The target is the S1 motif domain of small ribosomal subunit protein bS1c from spinach (Spinacia oleracea).

Target sequence: DVVVKGKIVGANKGGVVALVEGLRGFVPFSQISSKSSAEELLEKEIPLKFVEVDEEQSRLVMSNR

Starting nanobody (VHH), numbered sequentially along the chain: EVQLVESGGGLVQAGGSLRLFCAASGFTVSNDYNAWLRQAPGKRREWVALIRPSGSTSYAKSVKDRFTISRDNAKNTVSLQMNSLKPEDTAIYFCAKLFPSRTVSQVSWGQGTQVTVSS

Modelled complex:
Amino acid sequence: DVVVKGKIVGANKGGVVALVEGLRGFVPFSQISSKSSAEELLEKEIPLKFVEVDEEQSRLVMSNR
Amino acid sequence: EVQLVESGGGLVQAGGSLRLFCAASGFTVSNDYNAWLRQAPGKRREWVALIRPSGSTSYAKSVKDRFTISRDNAKNTVSLQMNSLKPEDTAIYFCAKLFPSRTVSQVSWGQGTQVTVSS
């Protein structure tokens, strides 16, 4: 549970994309604790945890829970 | 081609120390995002430590104040100093590089090195 702060800079059908010091991590909607929509989260800075790497696509996945 | 090769794992008694090394090729570790992850039997791979281009570091709560990530630019290596080891630290440890991207950052890791902490 490495925790950082990230700014929401994008969204797709599965979740949002957060920017953390030049890295972009995917945050699935299931990993977002608030009821806010992707549009409401855009440009907000929220606390995020590095939770796993998507082994199939080798991508960074984070959680707001 | 980016390659990461972990070494330094082994068997150690609880309370002991161990230093892991990660030899990097195909990139330089200076001003880079590097991390250590670990995977215990039957559990998901979890993040252990991160070092940023600035040199600042972050750690999982379970290892904070016991583990230290660092890099040696001259040797092009990333290291993990592990002190006060506990049986629950038993895992395969992976060195990782995070790649900035316009979309979602990718992560590459090596084959891992086994650390076993006996009681």
């Amino acid at each position: 549970d490495v925790v950082v702060k990230g700014k929401i800079v994008g969204a797709n059908k599965g979740g949002v994309v957060a920017l953390v010091e030049g890295l972009r991590g995917f945050v699935p909607f299931s990993q977002i604790s608030s009821k806010s929509s992707a549009e409401e989260l855009l440009e907000k800075e929220i606390p995020l945890k590095f939770v796993e790497v998507d082994e199939e696509q080798s991508r960074l996945v984070m959680s707001n829970r | 081609e980016v390659q990461l090769v972990e070494s330094g794992g082994g068997l150690v008694q609880a309370g002991g120390s161990l230093r892991l090394f990660c030899a990097a090729s195909g990139f330089t570790v200076s001003n880079d995002y590097n991390a250590w992850l670990r995977q215990a039997p039957g559990k998901r791979r979890e993040w252990v430590a991160l070092i940023r281009p600035s040199g600042s570091t972050s750690y999982a709560k379970s290892v904070k104040d016991r583990f230290t990530i660092s890099r040696d630019n001259a040797k092009n290596t990333v290291s993990l100093q592990m002190n006060s080891l506990k049986p629950e630290d038993t895992a395969i440890y992976f060195c990782a590089k995070l790649f900035p991207s316009r979309t979602v950052s990718q992560v590459s890791w090596g084959q891992g090195t086994q650390v076993t902490v006996s009681s």

Every structure here is predicted, and every verdict on binding is computed from those structures rather than measured.

Q: With isoleucine in place of Thr103 in CDR3, is the binder predicted to hold the target more tightly than the starting design does?

A: No, predicted binding is essentially unchanged, so the starting design remains the baseline. Both side chains only graze target Val17 and Arg24, which suggests that a more hydrophobic residue has little to bury here.

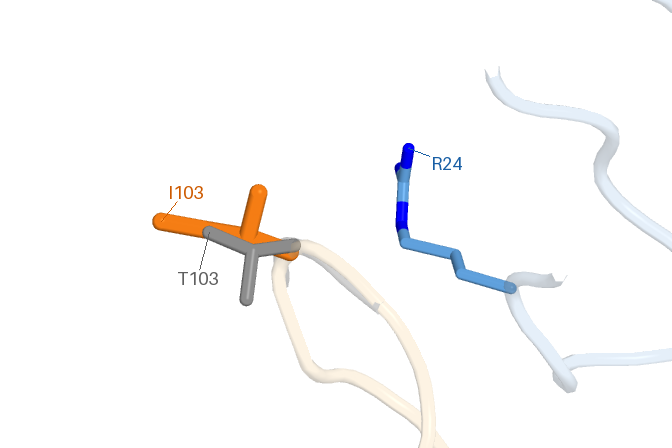
Isoleucine in place of Thr103 near target Arg24, with the old side chain in gray, the new one in orange and the target in blue. Each close-up shows one of several predicted models, with close polar atoms joined by dashes; the text goes by what most predictions agree on, which may be fewer bonds.

Q: Does methionine in place of Tyr33 in CDR1 reduce the binder's predicted affinity?

A: No, it leaves it about as it is, and the baseline stands. Tyr33 hydrogen-bonds to the backbone of target Glu21 and rests against both that residue and Leu23. Methionine keeps only the Leu23 contact. New packing elsewhere, of binder Leu50 on target Val2 and binder Trp109 on target Ser58, may make up the difference.

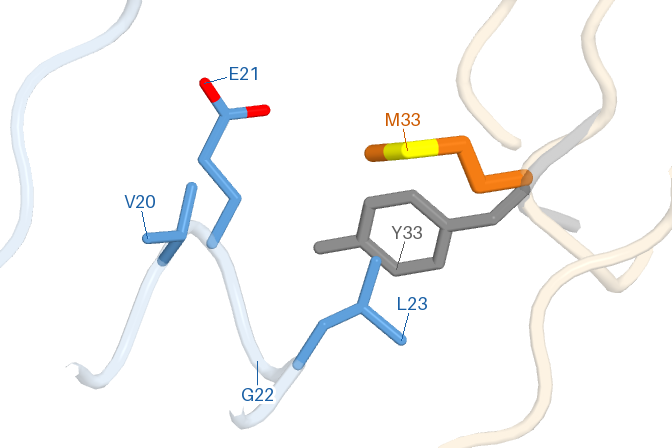
Methionine in place of Tyr33, with target Val20, Glu21, Gly22 and Leu23.

Q: Is glutamine in place of Ser105 in CDR3 an upgrade?

A: No, it is a predicted downgrade, and serine stays. Ser105 pairs its backbone with those of target Arg24 and Leu60, lies against both residues, and adds a side-chain hydrogen bond to the Arg24 backbone. The glutamine variant cannot be placed reliably on the target. A likely reason is that chains running this close leave room for only a small side chain.

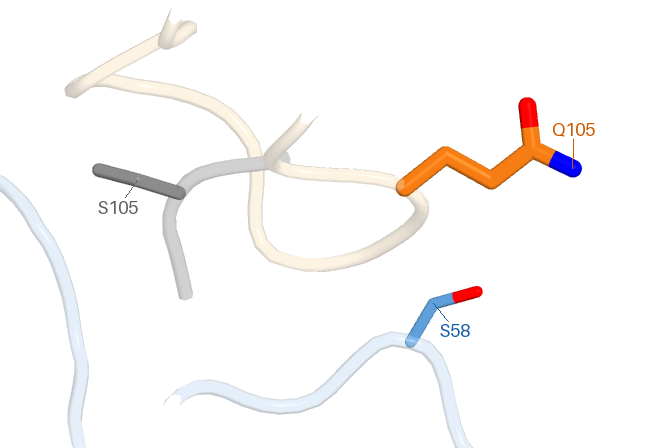
Glutamine in place of Ser105, with the old binder laid onto the new pose and target Ser58 shown.

Q: With isoleucine in place of Leu98 in CDR3, is modelled binding tightened or loosened?

A: Seemingly neither, so leucine is retained. Leu98 reaches two hydrophobic target residues, Leu23 and Leu60, while isoleucine, which branches closer to the backbone, reaches only Leu23. Binder Arg44 also loses its salt bridge to target Glu52, but binder Trp47 gains a hydrogen bond to the backbone of target Val51. Such losses and gains may roughly cancel.

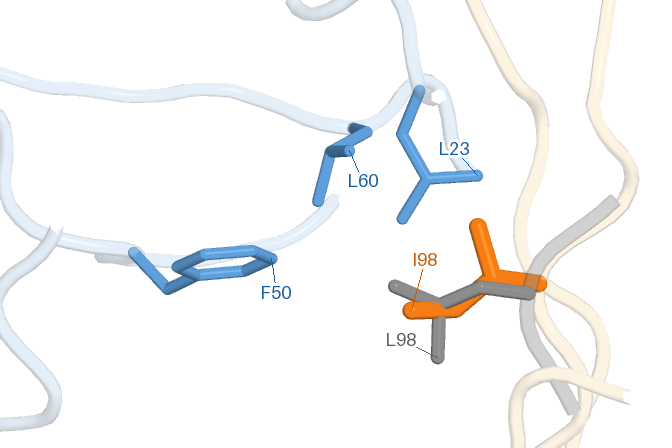
Isoleucine in place of Leu98, with target Leu23, Phe50 and Leu60.

Q: Would you expect serine in place of Arg102 and leucine in place of Val104, both in CDR3, to destabilise the complex?

A: No, computed stability stays about the same, and neither mutation is kept. Arg102 only brushes target Arg24, whereas Val104 sits against target Gly25, Phe26 and Arg59. The variant docks differently, with Ser102 just reaching target Val2 and Leu104 lying on target Val4 and Glu21. With two mutations and a changed pose, this step says little about either position alone.

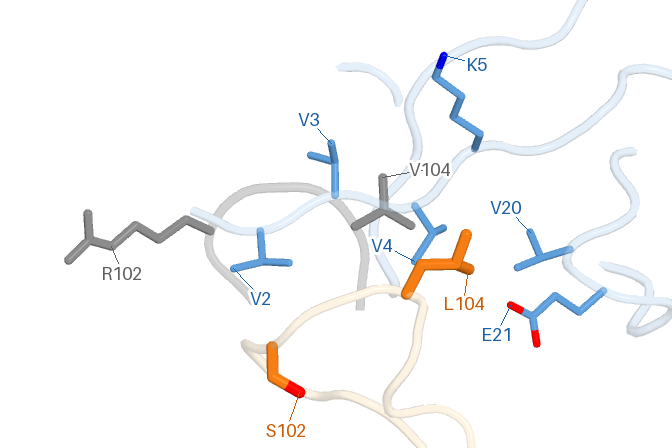
Serine in place of Arg102 and leucine in place of Val104, with the old binder laid onto the new pose near target Val2, Val4 and Glu21.

Q: Is the variant with tyrosine in place of Arg52 in CDR2 predicted to bind more tightly than the baseline?

A: Yes, far more tightly, and it becomes the new baseline. Arg52 lies against target Glu21 and forms a salt bridge with it, while tyrosine keeps the packing and gives up the charge pair. Binder Trp47 gains a hydrogen bond to the backbone of target Val51, and binder Leu50 now meets target Val2. Salt bridges exposed to water often contribute little, and a flat ring may seat this face of the nanobody better than a flexible, charged chain.

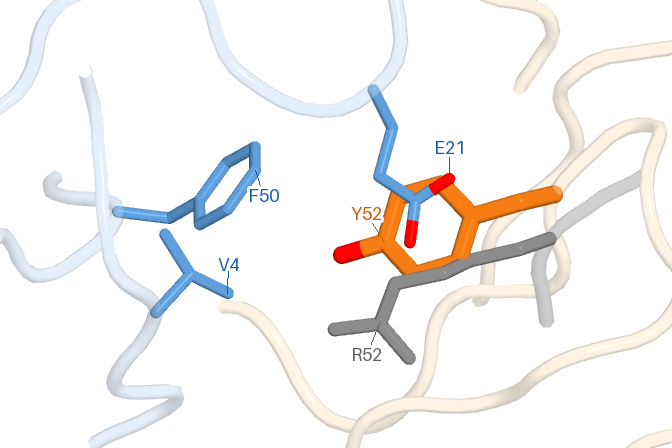
Tyrosine in place of Arg52, with target Val4, Glu21 and Phe50.

Q: Does phenylalanine in place of Ser105 in CDR3 reduce the binder's predicted affinity?

A: Yes, it reduces it greatly, and the mutation is dropped. In the baseline, serine still hydrogen-bonds to the backbones of target Arg24 and Leu60. With phenylalanine, no trustworthy pose emerges. Since a polar and an aromatic replacement both fare poorly, the likely problem is their bulk, the loss of serine's hydroxyl, or both.

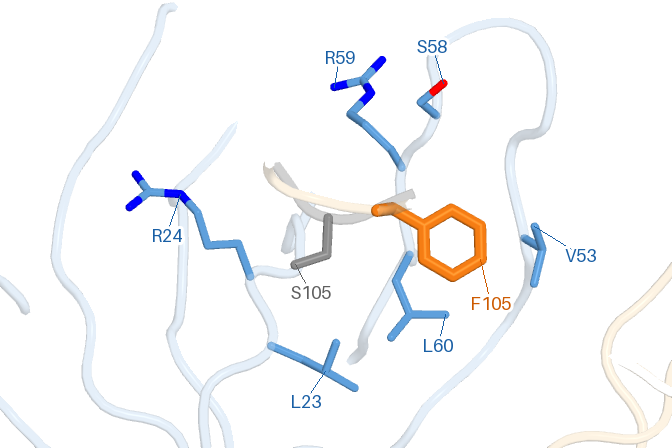
Phenylalanine in place of Ser105, with target Leu23, Arg24, Arg59 and Leu60.

Q: Is tryptophan in place of Val104 in CDR3 an upgrade?

A: No, it is a large predicted downgrade, so valine stays. Tryptophan keeps valine's contacts with target Gly25, Phe26 and Arg59 and adds Val17, and its loop neighbours gain contacts too. However, binder Trp47 loses both its hydrogen bond and its packing with target Val51, and binder Leu98 lets go of target Leu60. The large ring seems to win local contact at the expense of the fit elsewhere.

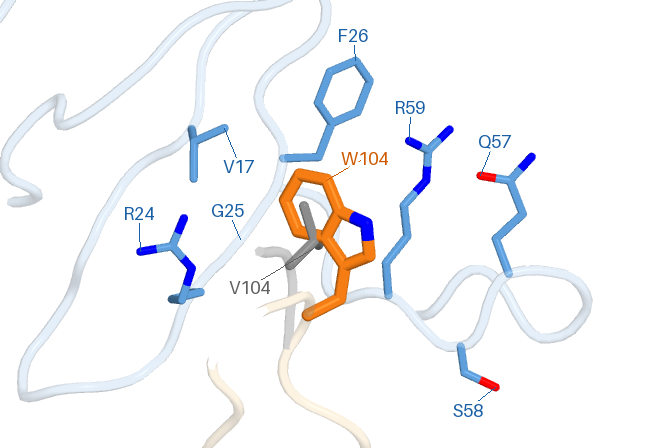
Tryptophan in place of Val104, with target Val17, Gly25, Phe26 and Arg59.

Q: With phenylalanine in place of the binder's Ser58 in CDR2, is modelled binding tightened or loosened?

A: Much loosened, by the look of it, and the baseline holds. Serine only skims target Val2 and Val4. Phenylalanine presses on Val4, but binder Leu50 parts from target Val2, binder Tyr33 stops packing against target Glu21, and binder Arg44 comes near the like charge of target Lys49. Making room for the ring may shift the binder unfavourably.

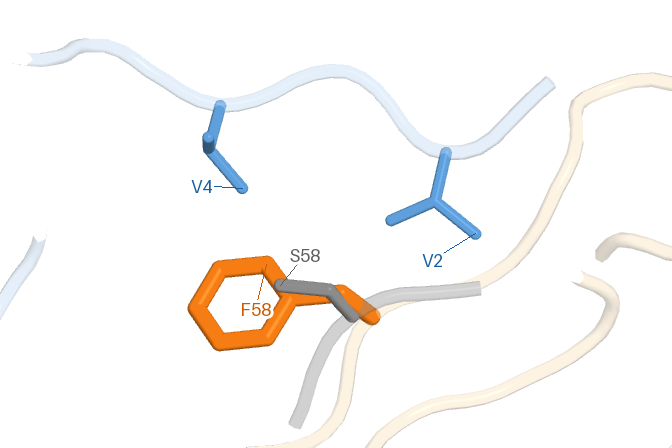
Phenylalanine in place of binder Ser58, with target Val2 and Val4.

Q: Would you expect arginine in place of Tyr33 in CDR1 to destabilise the complex?

A: Yes, the complex is predicted to be less stable, and tyrosine is retained. Arginine keeps the hydrogen bond to the backbone of target Glu21 and lies along Gly22 and Leu23, but forms no salt bridge with the glutamate. Binder Arg44 and Arg45 gain hydrogen bonds, while binder Trp47 loses its bond to target Val51 and binder Val104 leaves target Gly25 and Arg59. Those losses, or an unpaired charge beside a leucine, could explain the result.

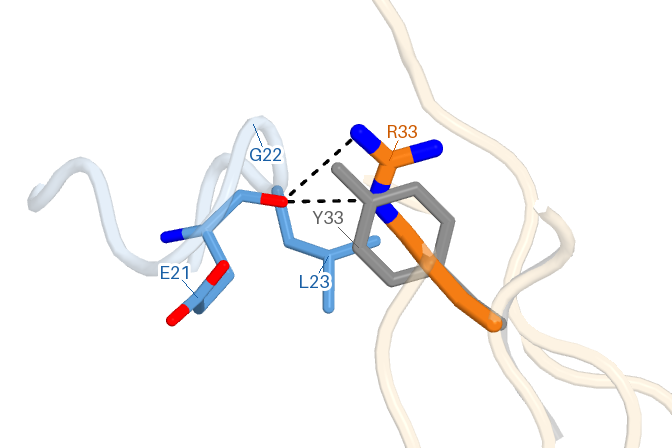
Arginine in place of Tyr33, with target Glu21, Gly22 and Leu23.

Q: Is the variant with valine in place of Tyr59 in CDR2 predicted to bind more tightly than the baseline?

A: No, predicted binding is essentially unchanged, and the mutation is not kept. Tyrosine has only glancing contact with target Asp1 and Val2, and valine with Val2 alone. Binder Lys61 takes over from its neighbour Ala60 in touching target Asp1, apparently an even trade at the edge of the interface.

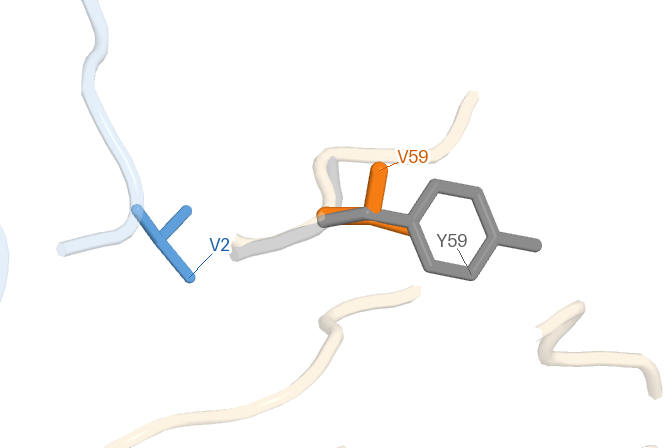
Valine in place of Tyr59, with target Val2.

Q: Does phenylalanine in place of the same Tyr59 reduce the binder's predicted affinity?

A: No, it leaves it much as it is, and the baseline is unchanged. The ring still hardly reaches target Asp1 and Val2, though binder Gln106 picks up a contact with target Arg59. Together with the valine step, this suggests that neither the hydroxyl nor the ring of Tyr59 contributes much.

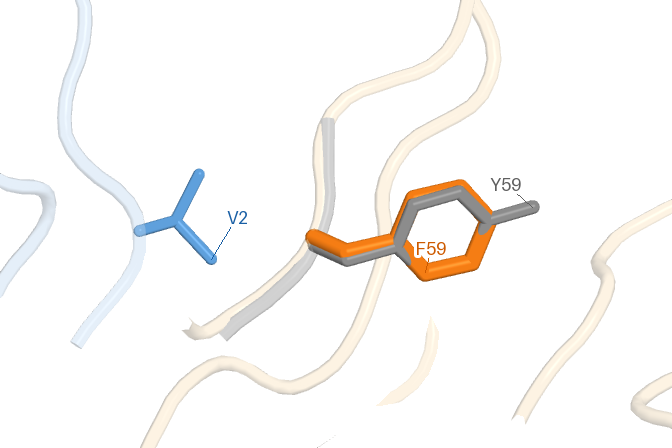
Phenylalanine in place of Tyr59, with target Val2.

Q: Is glutamate in place of Thr103 in CDR3 an upgrade?

A: No, the prediction is more of a sidegrade, so threonine stays. Glutamate could in principle pair with target Arg24, but it only grazes that residue and forms no salt bridge. Elsewhere, binder Arg102 gains a backbone hydrogen bond to target Arg24, while binder Val107 and Trp109 lose touch with target Val53. As with isoleucine, the side chain seems too peripheral to matter.

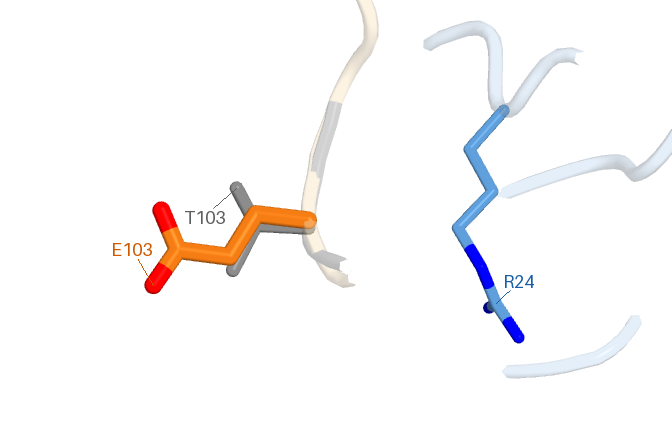
Glutamate in place of Thr103, with target Arg24.

Q: With asparagine in place of the binder's Ser58 in CDR2 and threonine in place of Gln106 in CDR3, is modelled binding tightened or loosened?

A: Slightly tightened, by the look of it, and both mutations enter the baseline. Asparagine, like serine, only skims target Val2 and Val4. Threonine trades glutamine's hydrogen bond to the backbone of target Gln57 for packing against the target's own Ser58, and binder Val104 slips off target Gly25. These contacts do not clearly explain the gain, and neither mutation can be credited alone.

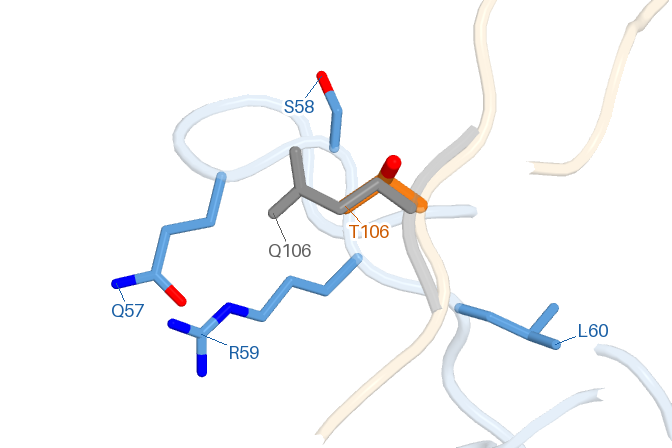
Threonine in place of Gln106, with target Gln57, Ser58, Arg59 and Leu60.

Q: Would you expect phenylalanine in place of Tyr33 in CDR1 and threonine in place of Val107 in CDR3 to destabilise the complex?

A: Yes, the modelled complex is destabilised, and both mutations are dropped. Phenylalanine lies against target Glu21, Gly22 and Leu23 but has no hydroxyl to bond with the Glu21 backbone. Threonine preserves valine's backbone pairing with target Ser58 and its contact with Val53, but no longer reaches Leu60. Binder Trp47 also loses its bond to target Val51. The missing hydroxyl at 33, the added polarity at 107, or both could be responsible.

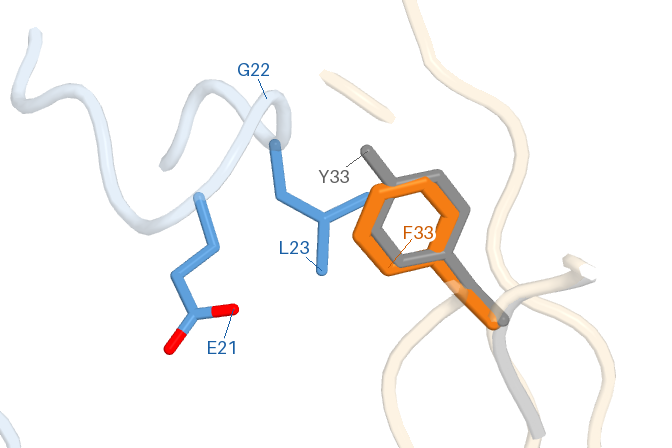
Phenylalanine in place of Tyr33, with target Glu21, Gly22 and Leu23.

Q: Is the variant with histidine in place of Tyr33 in CDR1 predicted to bind more tightly than the baseline?

A: Yes, slightly more tightly, and it becomes the baseline. Histidine keeps the hydrogen bond to the backbone of target Glu21 and the contact with Leu23, though it no longer packs against Glu21. Binder Pro100 now rests on target Leu23 as well. The smaller ring may preserve the polar contact while letting CDR3 settle closer.

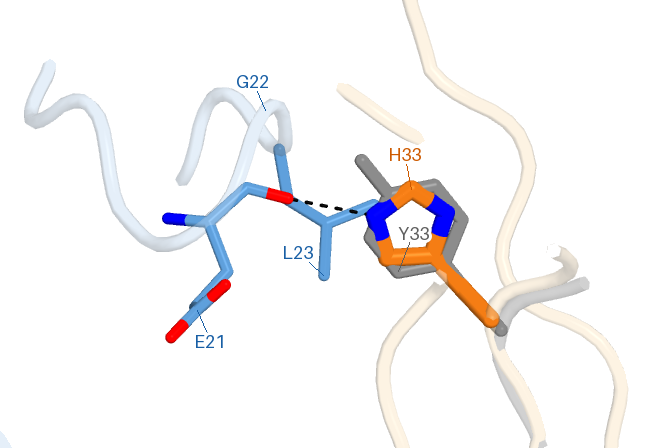
Histidine in place of Tyr33, with target Glu21, Gly22 and Leu23.

Q: Which design ranks best overall?

A: The one carrying His33, Tyr52, Asn58 and Thr106. Its interface is modelled with confidence and it is predicted to bind far better than the start, with the largest gain coming at position 52.

Final sequence: EVQLVESGGGLVQAGGSLRLFCAASGFTVSNDHNAWLRQAPGKRREWVALIYPSGSTNYAKSVKDRFTISRDNAKNTVSLQMNSLKPEDTAIYFCAKLFPSRTVSTVSWGQGTQVTVSS

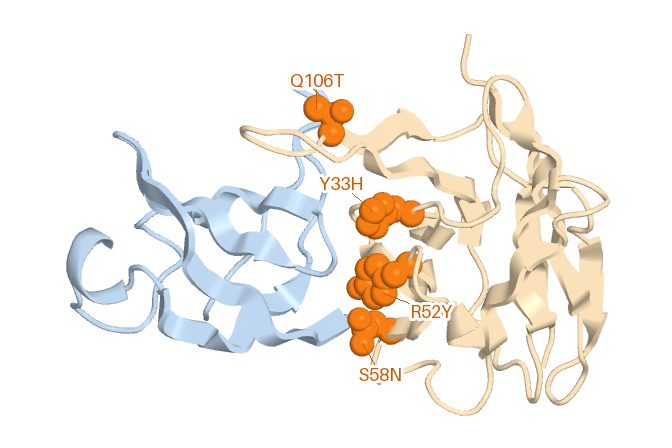
The whole final complex, with the target in pale blue, the binder in pale orange and the side chains that differ from the start as orange spheres.

Q: What does this target want from a binder?

A: The predictions favour hydrophobic cover for target Leu23, Phe50, Val53 and Leu60, supplied by binder Trp47, Leu50, Leu98, Pro100, Val107 and Trp109. They also favour a CDR3 that pairs with the target's backbone, through a small serine at 105 bonding to target Arg24 and Leu60 and a valine at 107 bonding to target Ser58. Beside target Glu21, they prefer neutral rings with a polar group: tyrosine strongly over arginine at binder position 52, and histidine narrowly over tyrosine at 33, where methionine is also tolerated. Binder Asn58 and Thr106 help slightly as a pair, while binder positions 59 and 103 accept the replacements tried with little effect.

The predictions argue against enlarging binder Ser105, putting large aromatic rings at binder positions 58 or 104, and choosing arginine at 33 or 52 simply because a target glutamate is near. A new local contact appears worthwhile only if the rest of the interface stays seated.